Q: The target is the DNA polymerase III psi subunit from Sphingobacteriaceae, possibly a single domain of it.

Target sequence: MHIENPLAFSFIMQEDIFLLNNDKAVYNHPPIIKEETVEPPVTETPPLSFNYLGKHKKNFLIITHYQNTDFIAPNHLTALENTIKRLDFSLDDVAILNCAKHPEATLEQLTTFFSPQKLLVLGQYALPVELKSITINKLHQLNSCRTLFTFSFDEMMDNNEYKKAFWEQMKQL

Starting minibinder: SMSLEELIRRLLRRLYRRFPPDDPEREWAMNWFLRQAFNIASRPDASEEELKRLLRASFERLMSVYQ

A model of the two together, with the target as the first chain:
């Protein structure tokens, strides 16, 4: 969407409000599970926790953005596993977190929970807003965490130049 | 209290005022907030009050990076 087009902006605001009200088809969301009258337990808000794929054994956090899957699309997972394998990492060594399922998560909360030594951000939609100013495809040291913001797998599909830029930085992460 | 829809509308108006049409950050900031609102509204397990809290927190996070 082009931000300098006020007409398109007004249209999007109306559509987003409509989407938020009731249109499940637009969300591409699973049907709402029938709620029983069973009283859910009243619990105190626990410390913030995250759902992620992998076991994070080597403090390597990977942030994705997928609206329609829990962590990462299956064919993209295969590509990611092959990539990190070349760096001597397995899926058990990493945590793959889909930020679309954790809209409340701040960068501070993520770094506190995961204590990452490596952070990989796959695409602009996965980029924590606090890192808005970091440069794509350039390694940054954020305190004790080596950080790379790079393309998503959607962006790299059928784009060999993007794949080359991705790998050039990944091998140094 | 305010509905989720009315809160979203109010916060979008505040973003529109903060980022005038010629601001190069306008498109990025508006798109980021709209994605957050969509992701928040897609949560099946949260009350409307929790969704409003998440939305306000997202807005404040966005504002904090633009000082």
């Amino acid at each position: 969407m082009h931000i300098e087009n006020p007409l398109a902006f007004s249209f999007i605001m109306q559509e987003d409000i409509f989407l938020l009200n009731n249109d499940k088809a637009v969300y591409n969301h699973p049907p709402i599970i029938k709620e029983e009258t069973v009283e859910p337990p009243v619990t105190e808000t626990p410390p913030l926790s995250f759902n992620y794929l992998g076991k994070h054994k080597k403090n390597f956090l990977i942030i994705t953005h997928y609206q329609n899957t829990d962590f990462i699309a299956p064919n993209h997972l295969t590509a990611l596993e092959n990539t990190i394998k070349r760096l001597d990492f397995s899926l058990d060594d990493v945590a793959i977190l889909n930020c679309a399922k954790h809209p409340e998560a701040t960068l501070e909360q993520l770094t506190t929970f995961f204590s990452p030594q490596k952070l990989l951000v796959l695409g602009q939609y996965a980029l924590p807003v606090e890192l808005k100013s970091i440069t794509i495809n350039k390694l940054h040291q954020l305190n004790s965490c080596r950080t790379l913001f790079t393309f998503s797998f959607d962006e790299m599909m059928d784009n060999n130049e993007y794949k080359k830029a991705f790998w050039e930085q990944m091998k140094q992460l | 209290s305010m509905s989720l829809e009315e809160l979203i509308r109010r916060l979008l108006r505040r973003l529109y005022r903060r980022f005038p049409p010629d601001d190069p950050e306008r498109e990025w900031a508006m798109n980021w907030f709209l994605r957050q609102a969509f992701n928040i509204a897609s949560r099946p397990d949260a009350s409307e009050e929790e969704l409003k809290r998440l939305l306000r927190a997202s807005f404040e996070r966005l504002m904090s990076v633009y000082q």

A: Every binding outcome here is a prediction drawn from computed structures of the complex, and neither the structures nor the outcomes are measurements.

Q: In the binder's second helix, F38 rests against the target's Q67. What does F38R do?

A: Computed binding stays about level, so the starting sequence remains the working design. The binder shifts its position, and the arginine finds no lasting partner on the target. Since the contact with Q67 can go at no clear cost, it seems to contribute little at this stage.

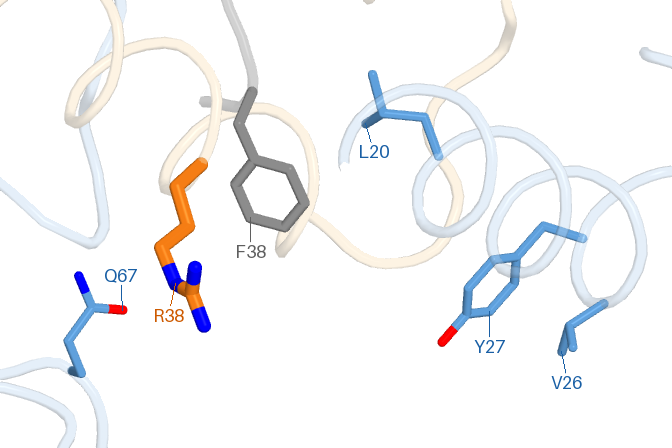
F38R, with the old side chain in gray, the new one in orange, and target residues L20, V26, Y27 and Q67 in blue. Dashes in these pictures mark polar contacts in a single prediction; the text counts only contacts that most of the models share.

Q: On the same helix, R35 lies against the target's H65 and Y125. How does R35Q fare?

A: The prediction hardly moves, and the mutation is not kept. Although the pose changes, glutamine touches the same target residues. That suggests the position needs a side chain that can lie against these rings more than it needs a positive charge.

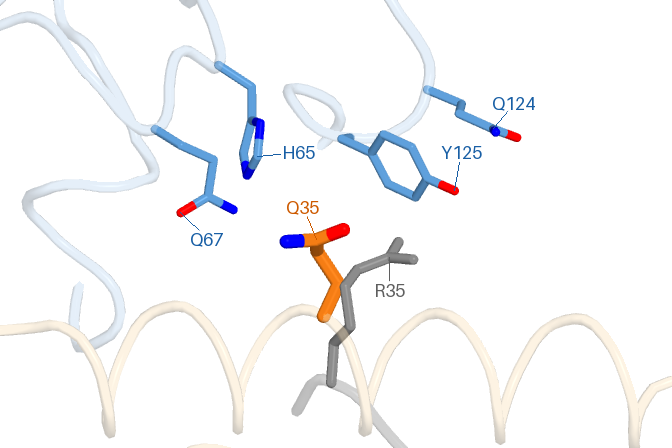
R35Q beside target residues H65, Q67, Q124 and Y125.

Q: Y66, near the end of the binder's third helix, packs against the target's K132. What happens with Y66D?

A: The modelled interaction gets weaker, and arginine-style charge matching offers no guide here, since an acid beside a lysine might have looked promising. The variant has no reliable placement on the target, so its contacts cannot be read, and tyrosine stays. A plausible reason is that the ring covers the hydrocarbon stem of K132, which a short, charged aspartate cannot do. Aspartate also tends to destabilize helices.

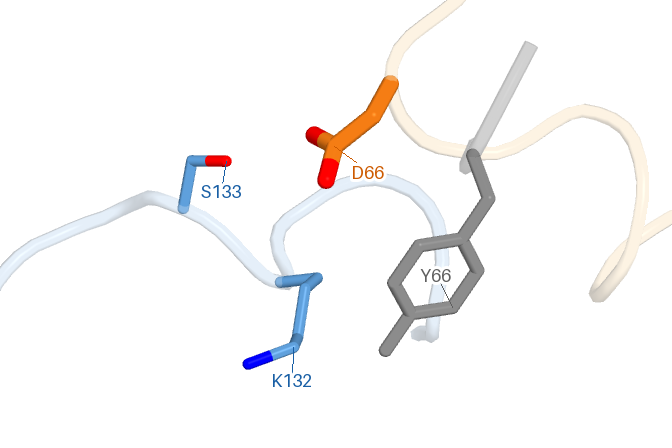
Y66D laid onto the earlier design's pose, with target residues K132 and S133.

Q: In the binder's first helix, E5 only grazes the target's I17 and N21. What about E5T?

A: It comes out roughly even in the prediction and is set aside. The binder settles differently, with threonine just brushing the target's M1. Neither side chain makes substantial contact, which may be why the exchange matters so little.

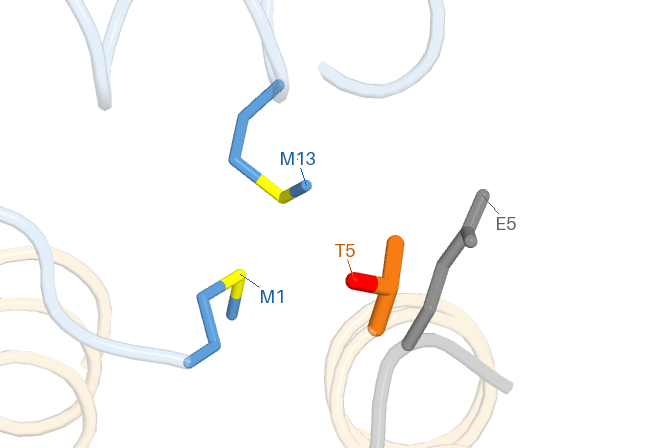
E5T with target residues M1 and M13, the old binder laid onto the new pose.

Q: S64, in the binder's third helix, has no regular contact with the target. What is the result of S64K?

A: Computed binding goes up, and S64K becomes part of the working design. The pose changes, but lysine has no steady target partner either, so the contacts do not explain the gain. Lysine generally suits a helix better than serine does, and it could be steadying the segment that holds the binder's R61, V65 and Y66.

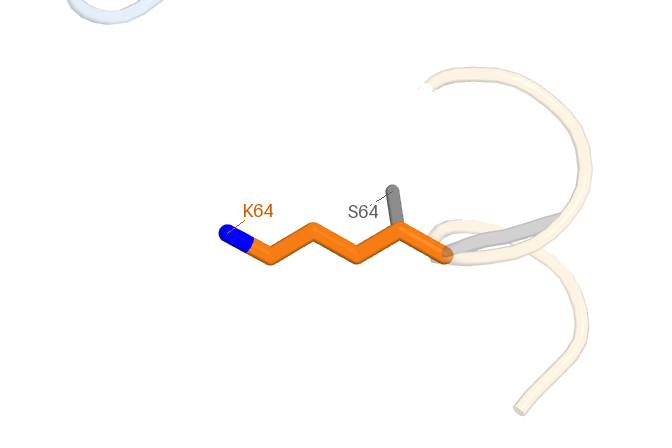
S64K with the old binder laid onto the new pose, and no target residue near enough to draw.

Q: I40, in the binder's second helix, sits against the target's P103. With S64K in place, what does I40L do?

A: This variant comes out behind in the prediction and is dropped. Leucine still meets P103, but the binder moves. Its R13 gains a salt bridge to the target's D23, and its L54 reaches P103. Meanwhile, binder Q36 loses its hydrogen bond to the P103 backbone, F38 leaves the target's Q67, and N39 leaves the target's A100. Leucine is the same size as isoleucine but branches farther from the backbone, so the difference probably lies in shape.

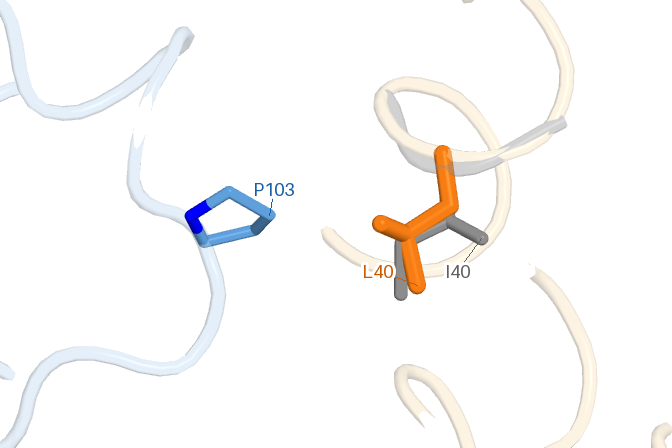
I40L against target P103, the old binder laid onto the new pose.

Q: And I40V, which shortens that same isoleucine against P103 by one carbon?

A: Modelled binding goes down here too, so isoleucine stays. Valine keeps the contact with P103 in an altered pose. It shares isoleucine's branching near the backbone, which suggests that branching alone is not enough and that the extra carbon helps fill the space.

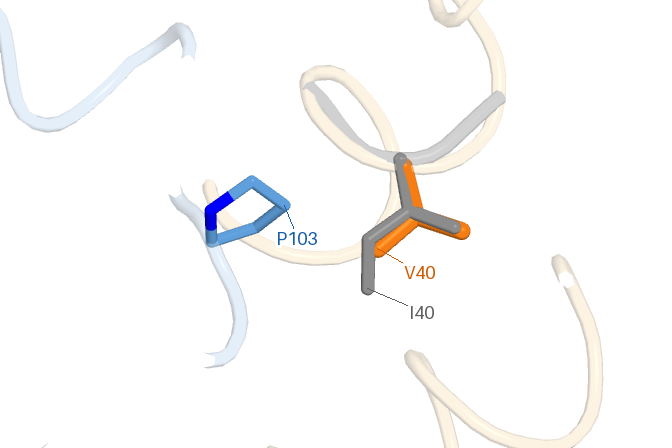
I40V next to target P103, with the old binder overlaid on the new pose.

Q: One helical turn away, the binder's Q36 forms a hydrogen bond with the backbone of the target's P103. How does Q36L turn out?

A: The modelled interaction gets much weaker, and the mutation is discarded. No dependable arrangement of the complex emerges. Leucine cannot donate a hydrogen bond from its side chain, so it may leave a backbone carbonyl covered but unpaired, although that cannot be checked without a trustworthy pose.

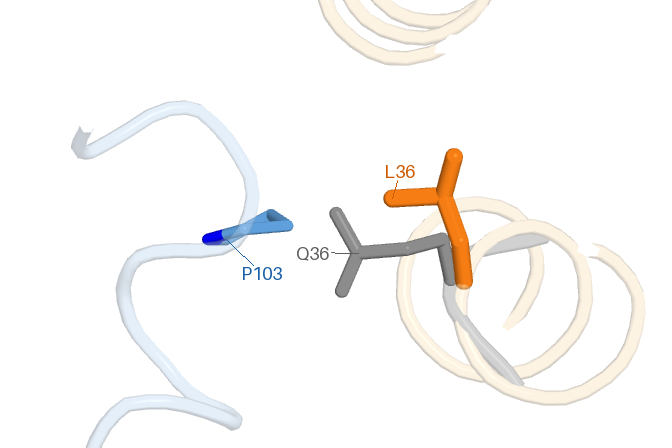
Q36L placed on the earlier design's pose, beside target P103.

Q: Back at the binder's I40 and its contact with the target's P103, what does I40F do?

A: It falls far behind the working design in the prediction. The ring only skims P103 as the binder moves. Binder I8 gains contact with the target's M13, and R53 pairs with the target's E104, but Q36, F38 and N39 lose the same contacts they lose with leucine. With a smaller, a reshaped and a larger side chain all predicted to do worse, this looks like a close fit that isoleucine satisfies best, and it stays.

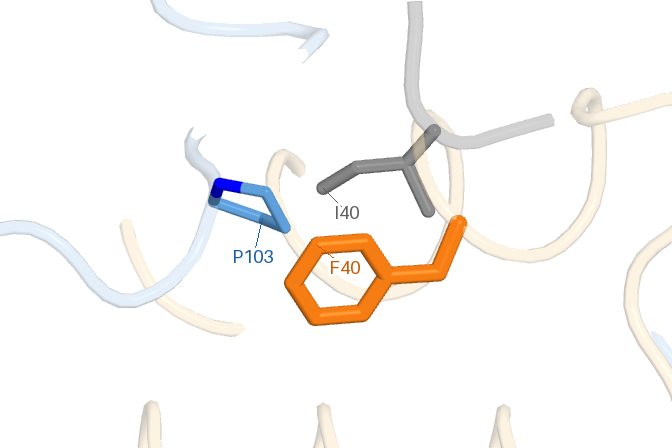
I40F shown with target P103.

Q: The binder's Y66 still lies against the target's K132. What does Y66D do now that S64K is present?

A: Computed binding drops sharply, and again the variant cannot be placed with any certainty. The added lysine does not rescue it, so tyrosine is retained. Seeing the loss in both backgrounds supports the idea that K132 is better served by an aromatic surface than by a short acid at this position.

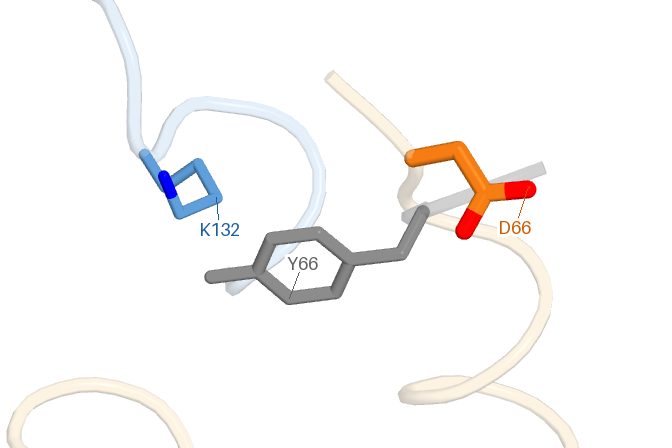
Y66D superimposed on the earlier design's pose, with target K132.

Q: In the binder's third helix, L54 packs against the target's E104. What comes of L54M?

A: The variant comes out ahead in the prediction, so the working design now carries L54M+S64K. Methionine keeps the contact with E104, and in the adjusted pose the binder's R53 forms a salt bridge with that same glutamate. A longer, more flexible side chain may let this helix settle more comfortably against the target's loop. The hydrogen bond from binder Q36 to target P103 disappears, though, so that bond alone may not account for the cost of Q36L.

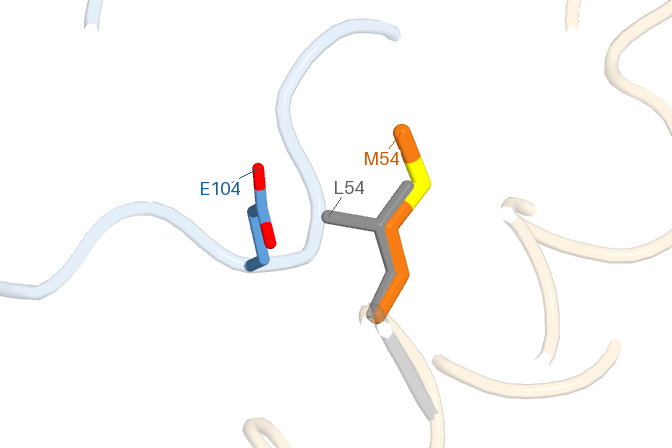
L54M beside target E104, the old binder laid onto the new pose.

Q: The binder's R61, also in the third helix, hydrogen-bonds to the backbone of the target's A105, packs against T106, V129 and E130, and forms a salt bridge with E130. What about R61F?

A: Computed binding goes down steeply, and arginine stays. The modelling gives no convincing pose for the variant. Phenylalanine offers a packing surface but has neither a charge for E130 nor a hydrogen bond donor for A105. The likely problem is that it gives up both polar interactions at once.

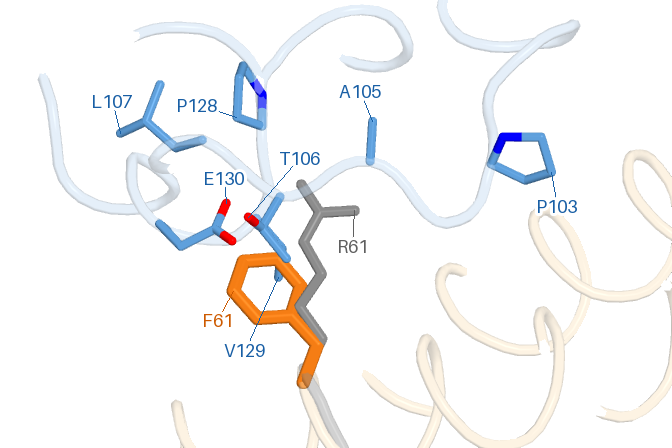
R61F laid onto the earlier design's pose, among target residues P103, A105, T106, L107, P128, V129 and E130.

Q: Its neighbor in the binder, L62, makes only glancing contact with the target's V129. How does L62Y fare?

A: The modelled interaction is far weaker, and the mutation is not carried forward. Where the binder would sit is uncertain, and the slight original contact does not explain so large a loss. Leucine may mainly pack between the binder's own helices, where a bulkier ring with a hydroxyl could be disruptive.

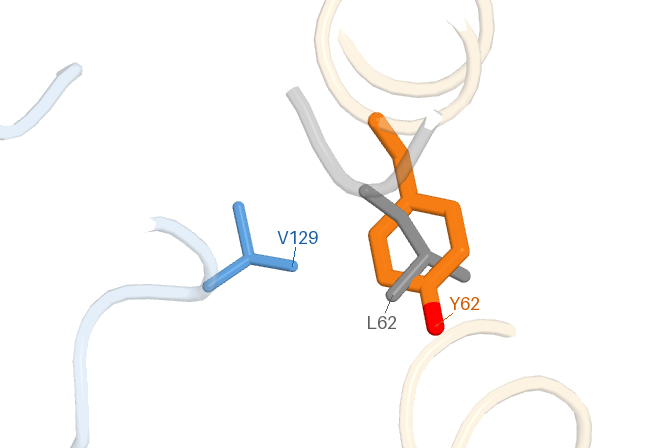
L62Y near target V129.

Q: In the present working design, the binder's F38 touches the target's I3 as well as Q67. What does F38M do?

A: It comes out behind in the prediction, leaving phenylalanine in place. The pose shifts, and methionine barely reaches Q67, with no packing on I3. Arginine was tolerated here in the starting design, so a ring is not always needed. It may matter more once it also engages I3, but the different backgrounds leave that unsettled.

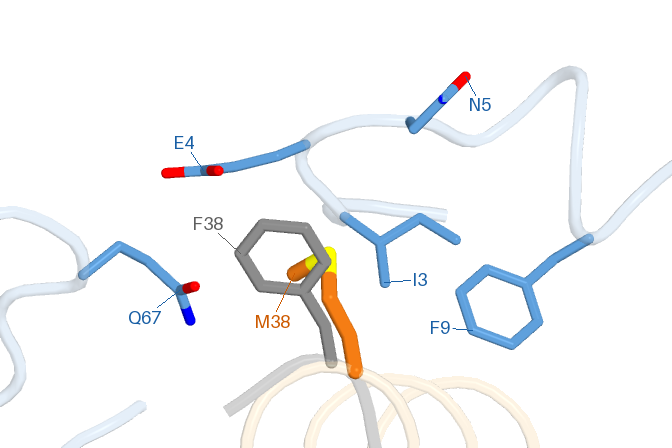
F38M with target residues I3, E4, N5, F9 and Q67.

Q: L34, in the binder's second helix, currently lies against the target's F9. What is the effect of L34R?

A: The modelled interaction gets stronger, and L34R joins L54M+S64K in the working design. Arginine packs against the target's I12 and hydrogen-bonds to its backbone. As the pose adjusts, binder L4 picks up the target's F9, while E5 and I8 meet the target's F11. In exchange, binder R9 loses a salt bridge to the target's D16, R35 leaves the target's H65, and F38 leaves the target's I3. Arginine probably suits the site because its stem supplies nonpolar contact while its tip bonds to the backbone, and the first helix's new packing may help too.

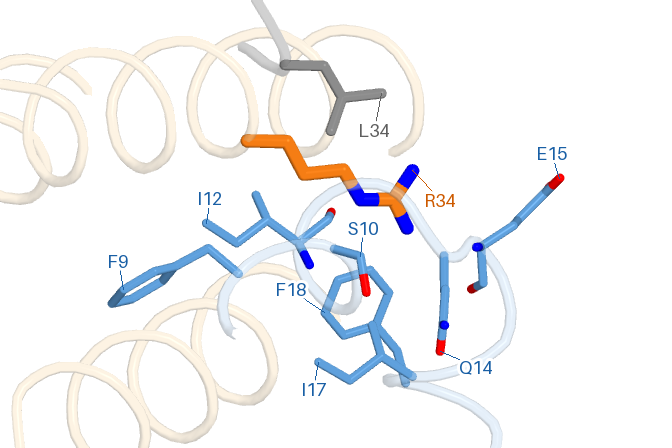
L34R among target residues F9, S10, I12, Q14, E15, I17 and F18.

Q: D45 lies in the loop between the binder's second and third helices and has no consistent target contact. What does D45N do?

A: Computed binding is essentially unchanged, so the working design keeps aspartate. Asparagine finds no steady partner either. The binder moves, with L4 and I8 coming off the target's F9 and R56 off the target's E39, at no clear cost. The charge at this loop position appears to matter little.

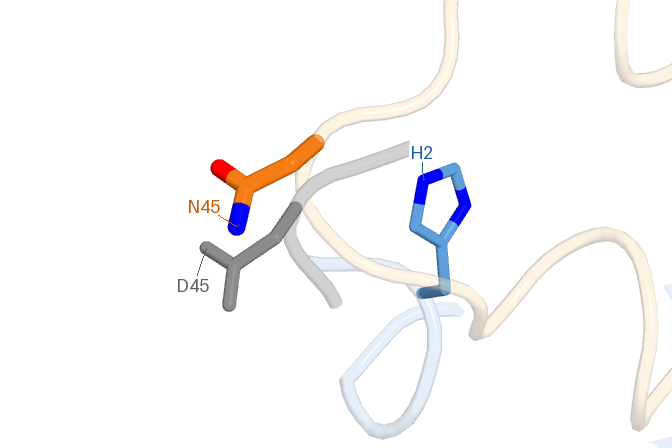
D45N with target H2.

Q: Which design is best overall?

A: The one with L34R+L54M+S64K, which comes out far ahead of the start in the prediction and has a confidently modelled interface.

Its sequence is: SMSLEELIRRLLRRLYRRFPPDDPEREWAMNWFRRQAFNIASRPDASEEELKRMLRASFERLMKVYQ

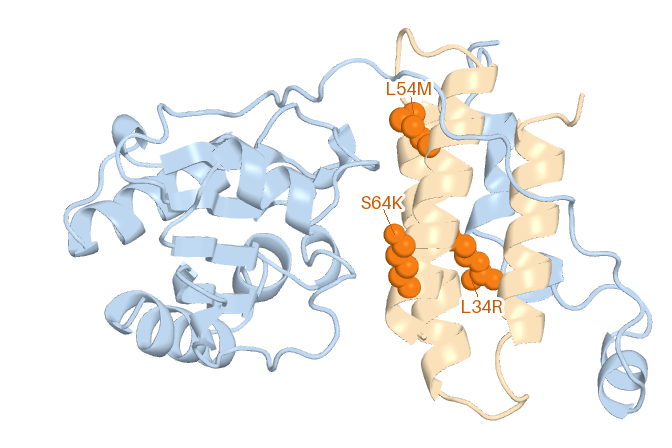
The whole final complex, with the target in pale blue, the binder in pale orange, and side chains that differ from the start as orange spheres.

Q: What does this target want from a binder?

A: The predictions favor a close fit to the target's loop from P103 to T106. On the binder, that means isoleucine at 40 against P103, glutamine at 36, whose backbone hydrogen bond is present again in the final design, and methionine at 54 against E104. Arginine at 61 links that loop to the target's V129 and E130, and tyrosine at 66 covers the target's K132. Binder W28, W32 and V65 also pack around V129, and N39 hydrogen-bonds to the target's H65 and Q67, though these were not varied.

Toward the target's N-terminus, the predictions favor arginine at binder position 34, offering I12 both packing and a backbone hydrogen bond, with the first helix lying along the target's F9, F11 and F18. They also favor keeping phenylalanine at 38 and leucine at 62, and placing lysine at 64, even though it has no steady contact. Positions 5, 35 and 45 tolerate the polar replacements tried.

The changes to avoid, by these predictions, are resizing or reshaping I40, making Q36 or R61 nonpolar, crowding position 62 with tyrosine, and trading the ring of Y66 for a short acid just because a lysine is nearby.